# Fitting an antibody to a charged and greasy surface

How does an antibody cover hydrophobic side chains when charged ones lie beside them? Removing water from a nonpolar patch is favorable, but removing it from a charge is costly unless a polar partner takes its place. This site on a GIY-YIG domain-containing protein from Firmicutes bacterium HGW-Firmicutes-9 poses that problem across helices, a strand and nearby loops.

Target sequence: MKPQNKKDLITAYKQRAQIGGIYAVTNTQTGKSLVLASADIGGIRKRYEFSVLTGGCFHPKLQQDANQFGSGAFSFAVLEEMEKKATQTDREFMDDLEVLLSLWLEKYDPATLY

Starting antibody Fv: VH: QVQLQESGAEVMKPGASVKISCKATGYISTESYWEWVKQRPGHGLEWIGEISDQGGPTYYNEKFKGKATFTADTSSNTAYMQLSSLTSEDSAVYYCARREFLSDYWGQGTTLTVSS VL: DIELTQSPATLSVTPGDSVSLSCRASQSVKNKLHWYQQKSHESPRLLIKYTNILQSGIPSRFSGSGSGTDFTLSINSVETEDFGMYFCQQTVGDTSTFGGGTKLEIK

Backbone model:
Amino acid sequence: MKPQNKKDLITAYKQRAQIGGIYAVTNTQTGKSLVLASADIGGIRKRYEFSVLTGGCFHPKLQQDANQFGSGAFSFAVLEEMEKKATQTDREFMDDLEVLLSLWLEKYDPATLY
Amino acid sequence: QVQLQESGAEVMKPGASVKISCKATGYISTESYWEWVKQRPGHGLEWIGEISDQGGPTYYNEKFKGKATFTADTSSNTAYMQLSSLTSEDSAVYYCARREFLSDYWGQGTTLTVSS
Amino acid sequence: DIELTQSPATLSVTPGDSVSLSCRASQSVKNKLHWYQQKSHESPRLLIKYTNILQSGIPSRFSGSGSGTDFTLSINSVETEDFGMYFCQQTVGDTSTFGGGTKLEIK
Repeated sequence: MKPQNKKDLITAYKQRAQIGGIYAVTNTQTGKSLVLASADIGGIRKRYEFSVLTGGCFHPKLQQDANQFGSGAFSFAVLEEMEKKATQTDREFMDDLEVLLSLWLEKYDPATLY
Repeated sequence: QVQLQESGAEVMKPGASVKISCKATGYISTESYWEWVKQRPGHGLEWIGEISDQGGPTYYNEKFKGKATFTADTSSNTAYMQLSSLTSEDSAVYYCARREFLSDYWGQGTTLTVSS
Repeated sequence: DIELTQSPATLSVTPGDSVSLSCRASQSVKNKLHWYQQKSHESPRLLIKYTNILQSGIPSRFSGSGSGTDFTLSINSVETEDFGMYFCQQTVGDTSTFGGGTKLEIK
């Protein structure tokens, strides 16, 4: 099926999926990871990339190691994506992400988490 | 890591309005929301509603529609609840809470006394 | 309009006892049932989220179970610091409610 007019194209644009997920920022020197959730995984990736570009620190829990090893010592990885359903409220989506985050954290040795 | 500080205790007359503030300090997540809770002596906790951090919807318990109004100032990390047309039934401790991923922060409570 | 009914209203126990606190919902809340402790003159403290996810810093003697409409908070071997009020909260949908609470007191 193809768009019939400008209204169809605008409707398709407005219906683009919101993608959240679980991600990890890992100190490549120590193997220690900070594992977090976001309702906008693309946005959080851009924020991470900006912190590296400017030499800043992405998250306060990383500050001591950023000082010791440099901001370039970290890597960013998306562990799992989750699409927000059109029928979900923002709170319902955040709740689902929170449960997913807790399941991912169970997979880590606590000694290897920030 | 995050601390919430509510405004101080208030003594008000019936019919007045009051605005309670809740200021967050520390590392503030951009993906969170505020909740407001009422507790009268002997009555447990009562959910008043929630306001999303910037750009999201506000929800009220039907019982408090017209009574409570939420606002937030993202530049100061402060949430506000205004209570209008006060009666003695509004005398209570009011808590703010901030919900972040796997983190839950509560203010110390604001005591409101409405007396004639 | 989901009503949460907590029982019993008061539970008197001796330290060392194991106890269960009930929260029953008037309709399904799926797994979106959370438990709080509130000690005298303190703010509520989140113990368990989503039925059974123990929060950081909460002792492992606390656990949660249930689904749908029937939920339980269990305390294995009650300690003196555990006495106080316990509330359940549901967060399904656009609004939220708390249960009426259970007072855990020393016998």

All structures and changes in binding here come from computation, not measurement. Numbering is sequential along each chain. Antibody residues carry the label VH or VL, and unlabeled residues belong to the target. Each variant is built on and compared with the template, the best design so far.

## 1. VH E50N/L102A with VL T95L

VH E50 forms a salt bridge with R91, to which the VL T95 backbone also hydrogen-bonds, and VH L102 rests against E98 and L101. Calculations indicate that these replacements disfavor complex formation, so the template stays.

VH N50 only grazes R91, VH A102 keeps just a backbone hydrogen bond to E98, and VL positions 93 to 95 lose their bonds to R91. A new salt bridge from VH E35 to R91 apparently cannot make up for the combined losses.

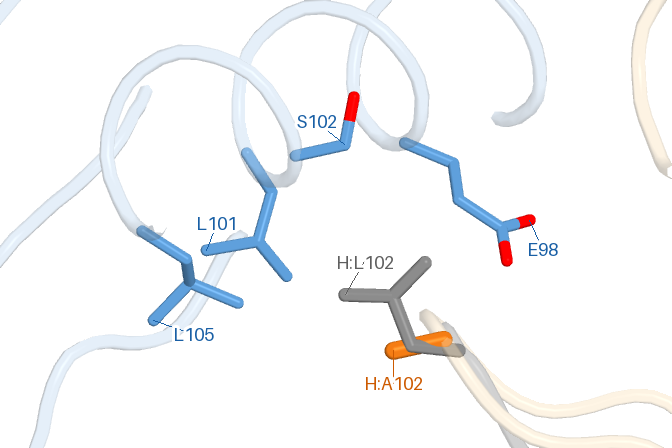
VH L102A near E98, L101 and S102, with the old side chain gray, the new one orange and target residues blue. These views use one predicted model apiece and draw its polar contacts as dashes; the discussion ignores those that don't recur across predictions.

## 2. VH Y27L with VL K49H/G93Y

VH Y27 lies against H59 and P60, VL K49 pairs with E98, and the VL G93 backbone hydrogen-bonds to R91. With these replacements, predicted binding drops sharply, and the variant is set aside.

The model cannot place the antibody reliably, so there are no new contacts to read. A lost charge pair or crowding where glycine stood could each contribute.

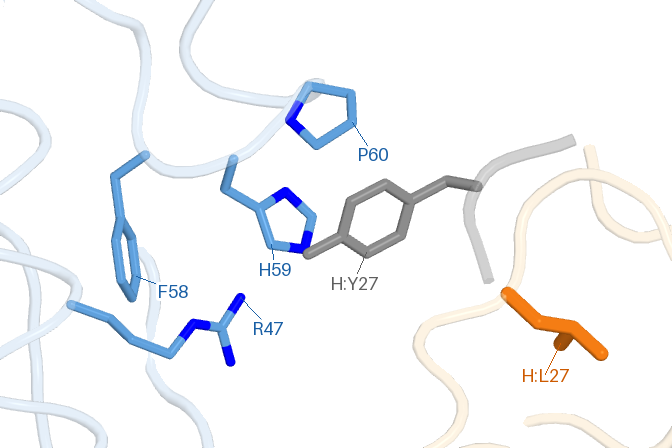
VH Y27L, superimposed on the template's pose, near F58, H59 and P60.

## 3. VL Y50E/G93Q/D94L

VL Y50 hydrogen-bonds to D95 and E98 and touches V99, while VL G93 and VL D94 hold R91 through their backbones. The antibody carrying these replacements is predicted to underperform the template by a wide margin.

No dependable structure emerges. Glutamate beside D95 and E98 plausibly causes repulsion, though its effect cannot be separated from those of the other replacements.

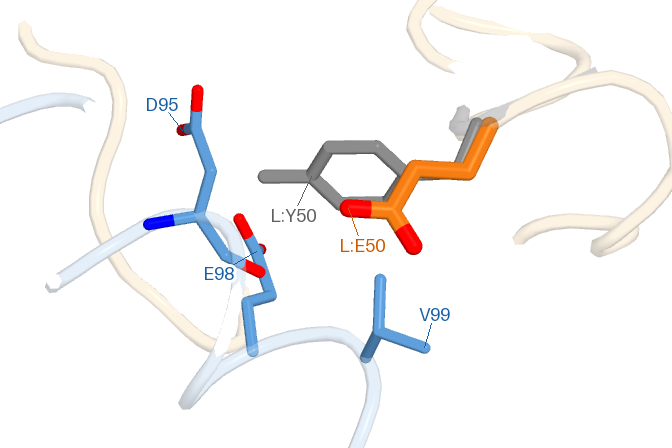
VL Y50E, overlaid on the template's pose, beside D95, E98 and V99.

## 4. VL K32R/Y50N/T95I/S96D

VL K32 pairs with D95, and VL Y50 bonds to D95 and E98. The VL T95 backbone bonds to R91, which VL S96 merely brushes. The computed verdict is that the set is roughly inconsequential, and the template is retained.

VL R32 now pairs with D96, and VL N50 touches D95 and V99 without the tyrosine's hydrogen bonds. R91 loses its backbone partners at VL positions 93 to 95 but gains salt bridges to VL D96 and VH E35, while VH T30 bonds to R47. Gains and losses seem to cancel.

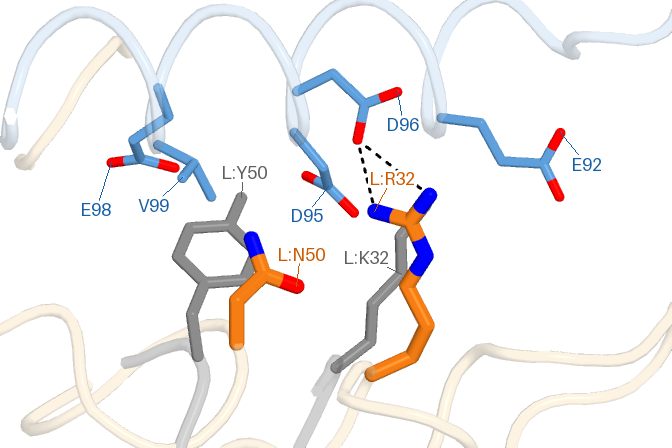
VL Y50N/K32R with D95, D96, E98 and V99.

## 5. VH Y27R/F101M with VL Y50G/I53Y

VH Y27 contacts H59 and P60, and VH F101 nestles among A37, M94, L97 and E98. VL Y50 covers D95, E98 and V99, and VL I53 meets S102. In this variant, modelled recognition of the target is far poorer.

Its binding geometry is uncertain. Removing three aromatic rings from their contacts probably sacrifices much packing, but no single replacement can be blamed.

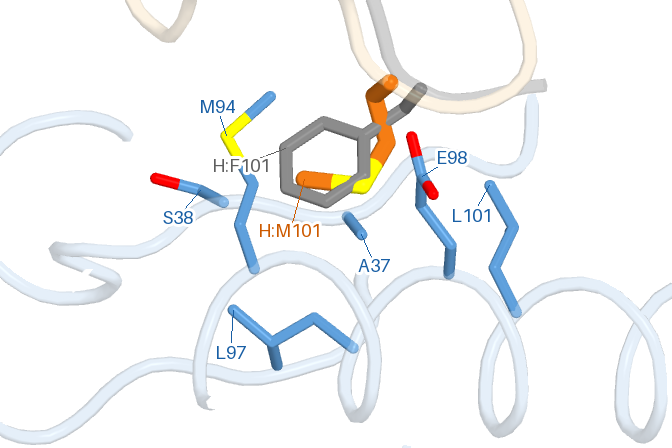
VH F101M among A37, M94, L97 and E98.

## 6. VH Y33K/F101L/S103P with VL K32Y

VH Y33 leans on R91, VH F101 occupies the patch around M94, VH S103 skims E98, and VL K32 pairs with D95. If tested, this variant is expected to come out far behind the template.

Again the model offers no trustworthy arrangement. Possible causes include a positive charge beside R91, the missing phenyl ring and a proline constraining CDR-H3.

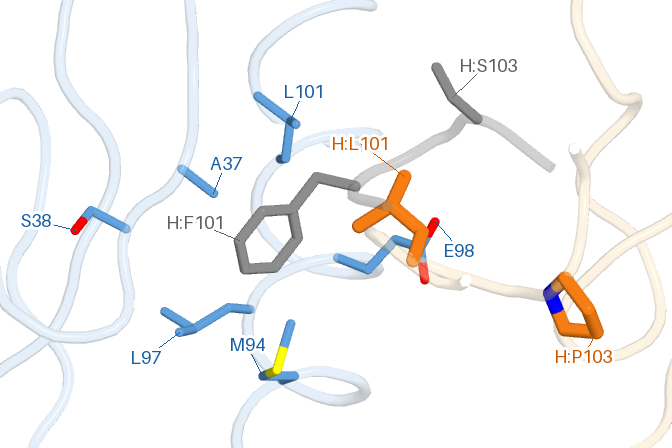
VH F101L/S103P, placed on the template's pose, near A37, M94, L97 and E98.

## 7. VH W34T

VH W34, in CDR-H1, has no lasting contact with the target. Calculations indicate that threonine here favors complex formation, and this variant becomes the template.

VH T34 makes no steady contact either, but its neighbor VH Y33 now reaches M94. The benefit may be indirect, with the smaller residue letting the loop settle differently.

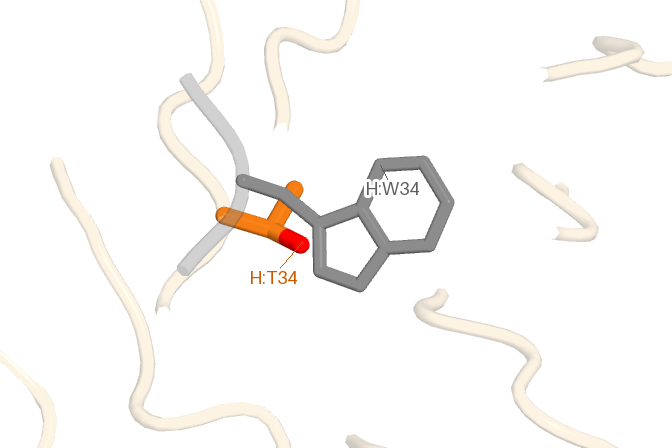
VH W34T, with no target residue near enough to draw.

## 8. VH Y27H

The ring of VH Y27 sits against H59 and P60. With histidine in its place, predicted binding stays about level, and the template keeps its tyrosine.

VH H27 only brushes P60, and the salt bridge from VL K32 to D95 disappears. Neither that bridge nor the tyrosine's packing seems essential in this setting.

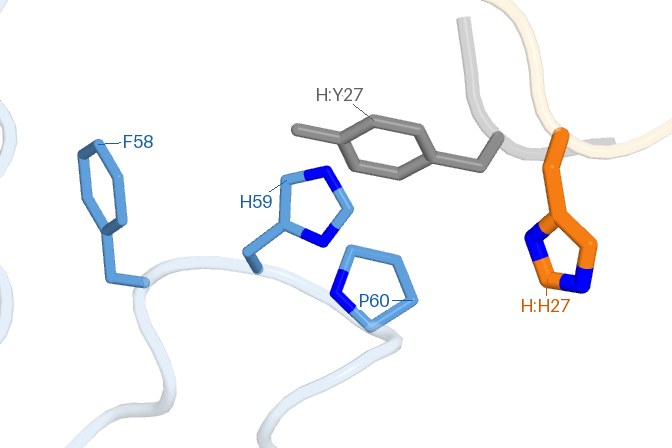
VH Y27H beside F58, H59 and P60.

## 9. VH E100D/L102E/D104Q

In CDR-H3, VH E100 grazes E98, VH L102 contacts E98 and L101, and VH D104 has no regular target partner. This variant is predicted to outperform the template, and all three replacements carry forward.

VH E102 gives up the leucine's contacts to lie against L36 and H59, hydrogen-bond to H59 and form a salt bridge with K61. VH D100 and VH Q104 make little or no contact, while VH Y33 and VL K49 lose packing on R91 and E98, respectively. The glutamate's complementary partners are the likeliest source of the gain, although it is not tested alone.

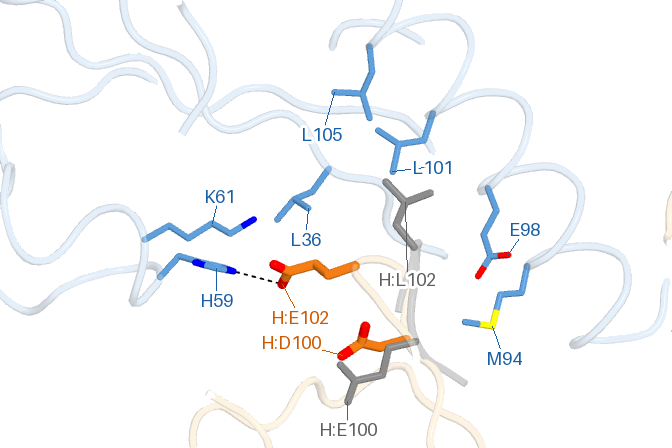
VH L102E/E100D with L36, H59, K61, M94 and E98.

## 10. VH E31Y

VH E31 hydrogen-bonds to S38 and the backbone of A39. The computed verdict on tyrosine here is strongly detrimental, so glutamate stays.

VH Y31 touches A39 but makes neither bond, and VH E102 loses its packing against H59. A carboxylate can accept hydrogen bonds from neighboring donors at once, which a bulky phenol probably cannot reproduce at this strand's end.

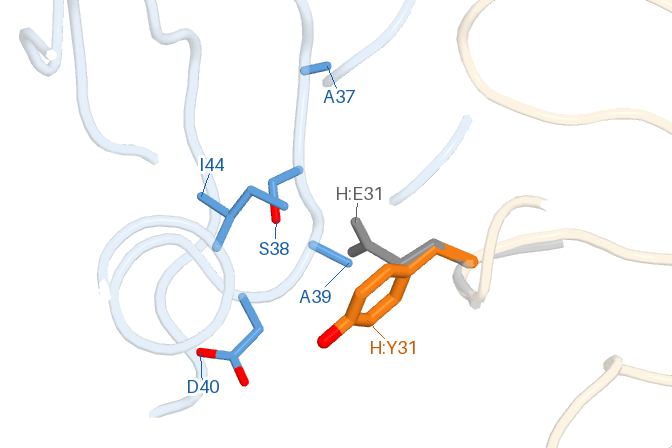
VH E31Y near S38, A39 and D40.

## 11. VH F101L

VH F101 contacts A37, S38, M94, L97 and E98 in the current template. In the leucine variant, predicted recognition is poorer, and phenylalanine is kept.

Leucine touches the same residues, so their identities do not explain the result. It may fill the space less snugly than a flat ring. The salt bridge from VH E102 to K61 also breaks, although VL K32 gains packing against D95.

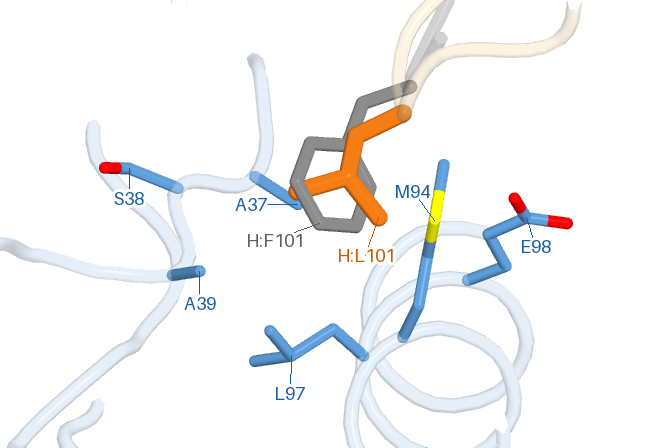
VH F101L among A37, S38, M94, L97 and E98.

## 12. VH D100Q with VL Y50R/G93L

VH D100 lightly touches M94 and E98, VL Y50 spans D95, E98 and V99, and the VL G93 backbone bonds to R91. Put to the test, this combination is expected to fall far behind the template.

VL R50 forms salt bridges with D95 and E98 but lacks the tyrosine's packing. VL L93 loses the bond to R91, VH Q100 remains peripheral, and VH E102 lets go of L36 and H59. These scattered losses seem to outweigh the new charge pairs.

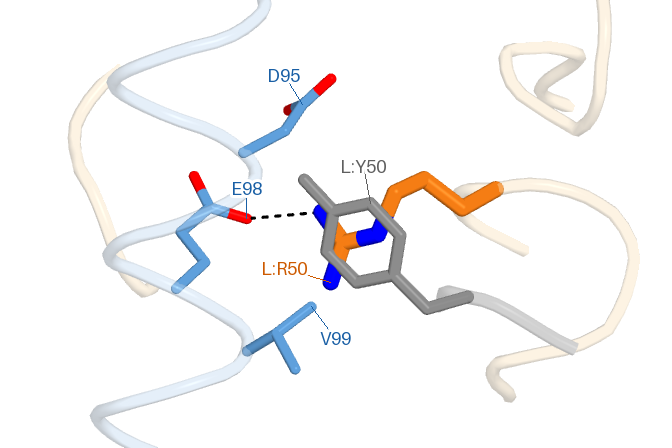
VL Y50R beside D95, E98 and V99.

## 13. VH E50D/F101V with VL V92A

VH E50 both lies against R91 and pairs with its charge, VH F101 fills the hydrophobic patch, and VL V92 has no persistent contact. Calculations indicate that the replacements disfavor complex formation, and none is kept.

VH D50 retains the salt bridge without the packing, VH V101 no longer reaches S38 or L97, and VL A92 just skims E92. Shorter side chains probably loosen the fit, even though VH Y33 regains R91 and the like charge of VH R99 is no longer close to it.

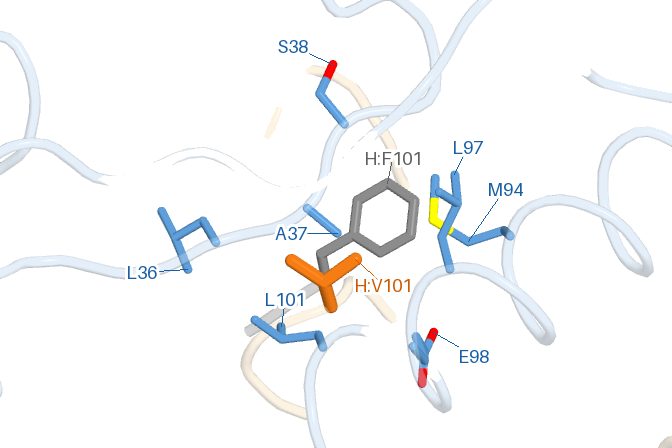
VH F101V near A37, S38, M94, L97 and E98.

## 14. VH D100S/E102V with VL G93V

VH D100 sits at the fringe of M94 and E98, VH E102 engages L36, H59 and K61, and VL G93 bonds to R91. Given these replacements, modelled binding drops steeply, leaving the template unchanged.

Only glancing contacts remain: VH S100 with M94, VH V102 with L101, and VL V93 with R91. Valine cannot replace the glutamate's polar interactions, and it may also distort the loop where glycine stood.

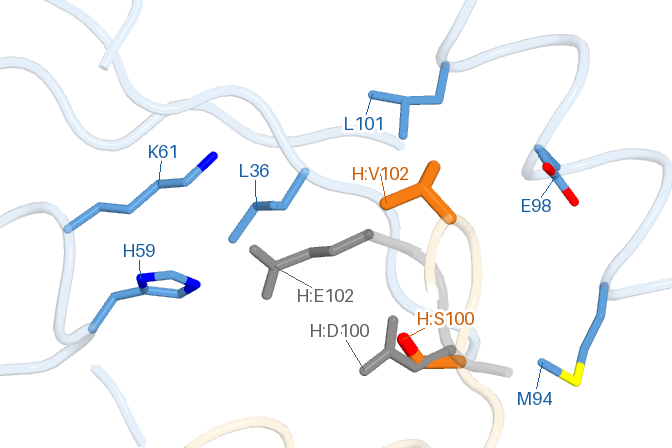
VH E102V/D100S with L36, H59, K61, M94 and L101.

## 15. VH G55N/P57Q with VL N31Y/T91S

VH G55 has no stable contact, VH P57 grazes D90, VL N31 grazes V99, and the VL T91 backbone bonds to R91. The antibody carrying this set is predicted to outperform the template and takes its place.

VL Y31 hydrogen-bonds to D96 and rests on V99. VH Y33 gains packing on R91 and a bond to its backbone, and VL K32 settles against D95. The other replaced residues touch the target faintly at most, with VL S91 losing the bond to R91. The new tyrosine is a plausible contributor, but no variant isolates it.

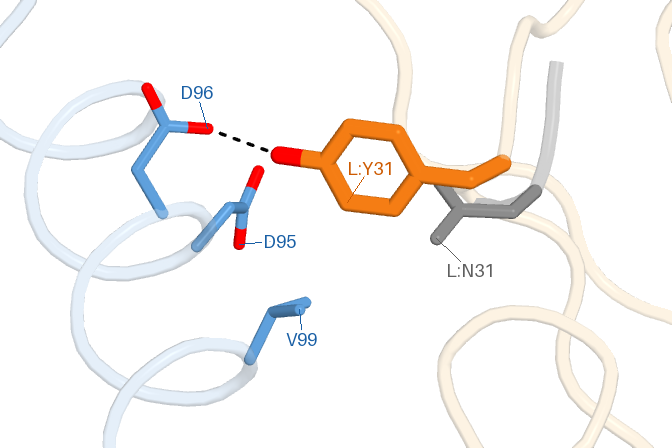
VL N31Y beside D95, D96 and V99.

## What this target asks of a binder

Variant 15 is the best design overall, with predicted binding far better than at the start. It carries VH W34T/G55N/P57Q/E100D/L102E/D104Q and VL N31Y/T91S.

Final sequence: VH: QVQLQESGAEVMKPGASVKISCKATGYISTESYTEWVKQRPGHGLEWIGEISDQNGQTYYNEKFKGKATFTADTSSNTAYMQLSSLTSEDSAVYYCARRDFESQYWGQGTTLTVSS VL: DIELTQSPATLSVTPGDSVSLSCRASQSVKYKLHWYQQKSHESPRLLIKYTNILQSGIPSRFSGSGSGTDFTLSINSVETEDFGMYFCQQSVGDTSTFGGGTKLEIK

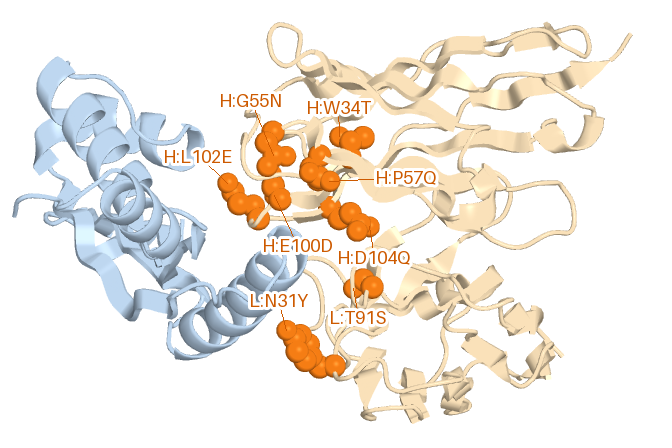
The final complex, with the target pale blue, the antibody pale orange and side chains that differ from the start as orange spheres.

Single replacements give the clearest lessons. The predictions favor glutamate over tyrosine at VH 31, facing S38 and A39, and phenylalanine over leucine at VH 101, in the patch around M94 and L97. They also prefer threonine to tryptophan at VH 34, outside the contact surface, and tolerate histidine at VH 27.

With less certainty, because the replacements come in groups, the predictions favor glutamate at VH 102 for H59 and K61, and at VH 50 for R91, which VH Y33 also flanks. Along the acidic helix from D95 to V99, they favor tyrosines at VL 31 and VL 50, which supply hydrogen bonds and nonpolar cover together.

Glycine is the safest choice at VL 93, in the loop whose backbone holds R91: every variant replacing it is predicted to bind far worse, though always alongside other replacements. Overall, the predictions argue against adding bulk there, shrinking VH F101, or giving up the polar partners of VH E31 and VH E102.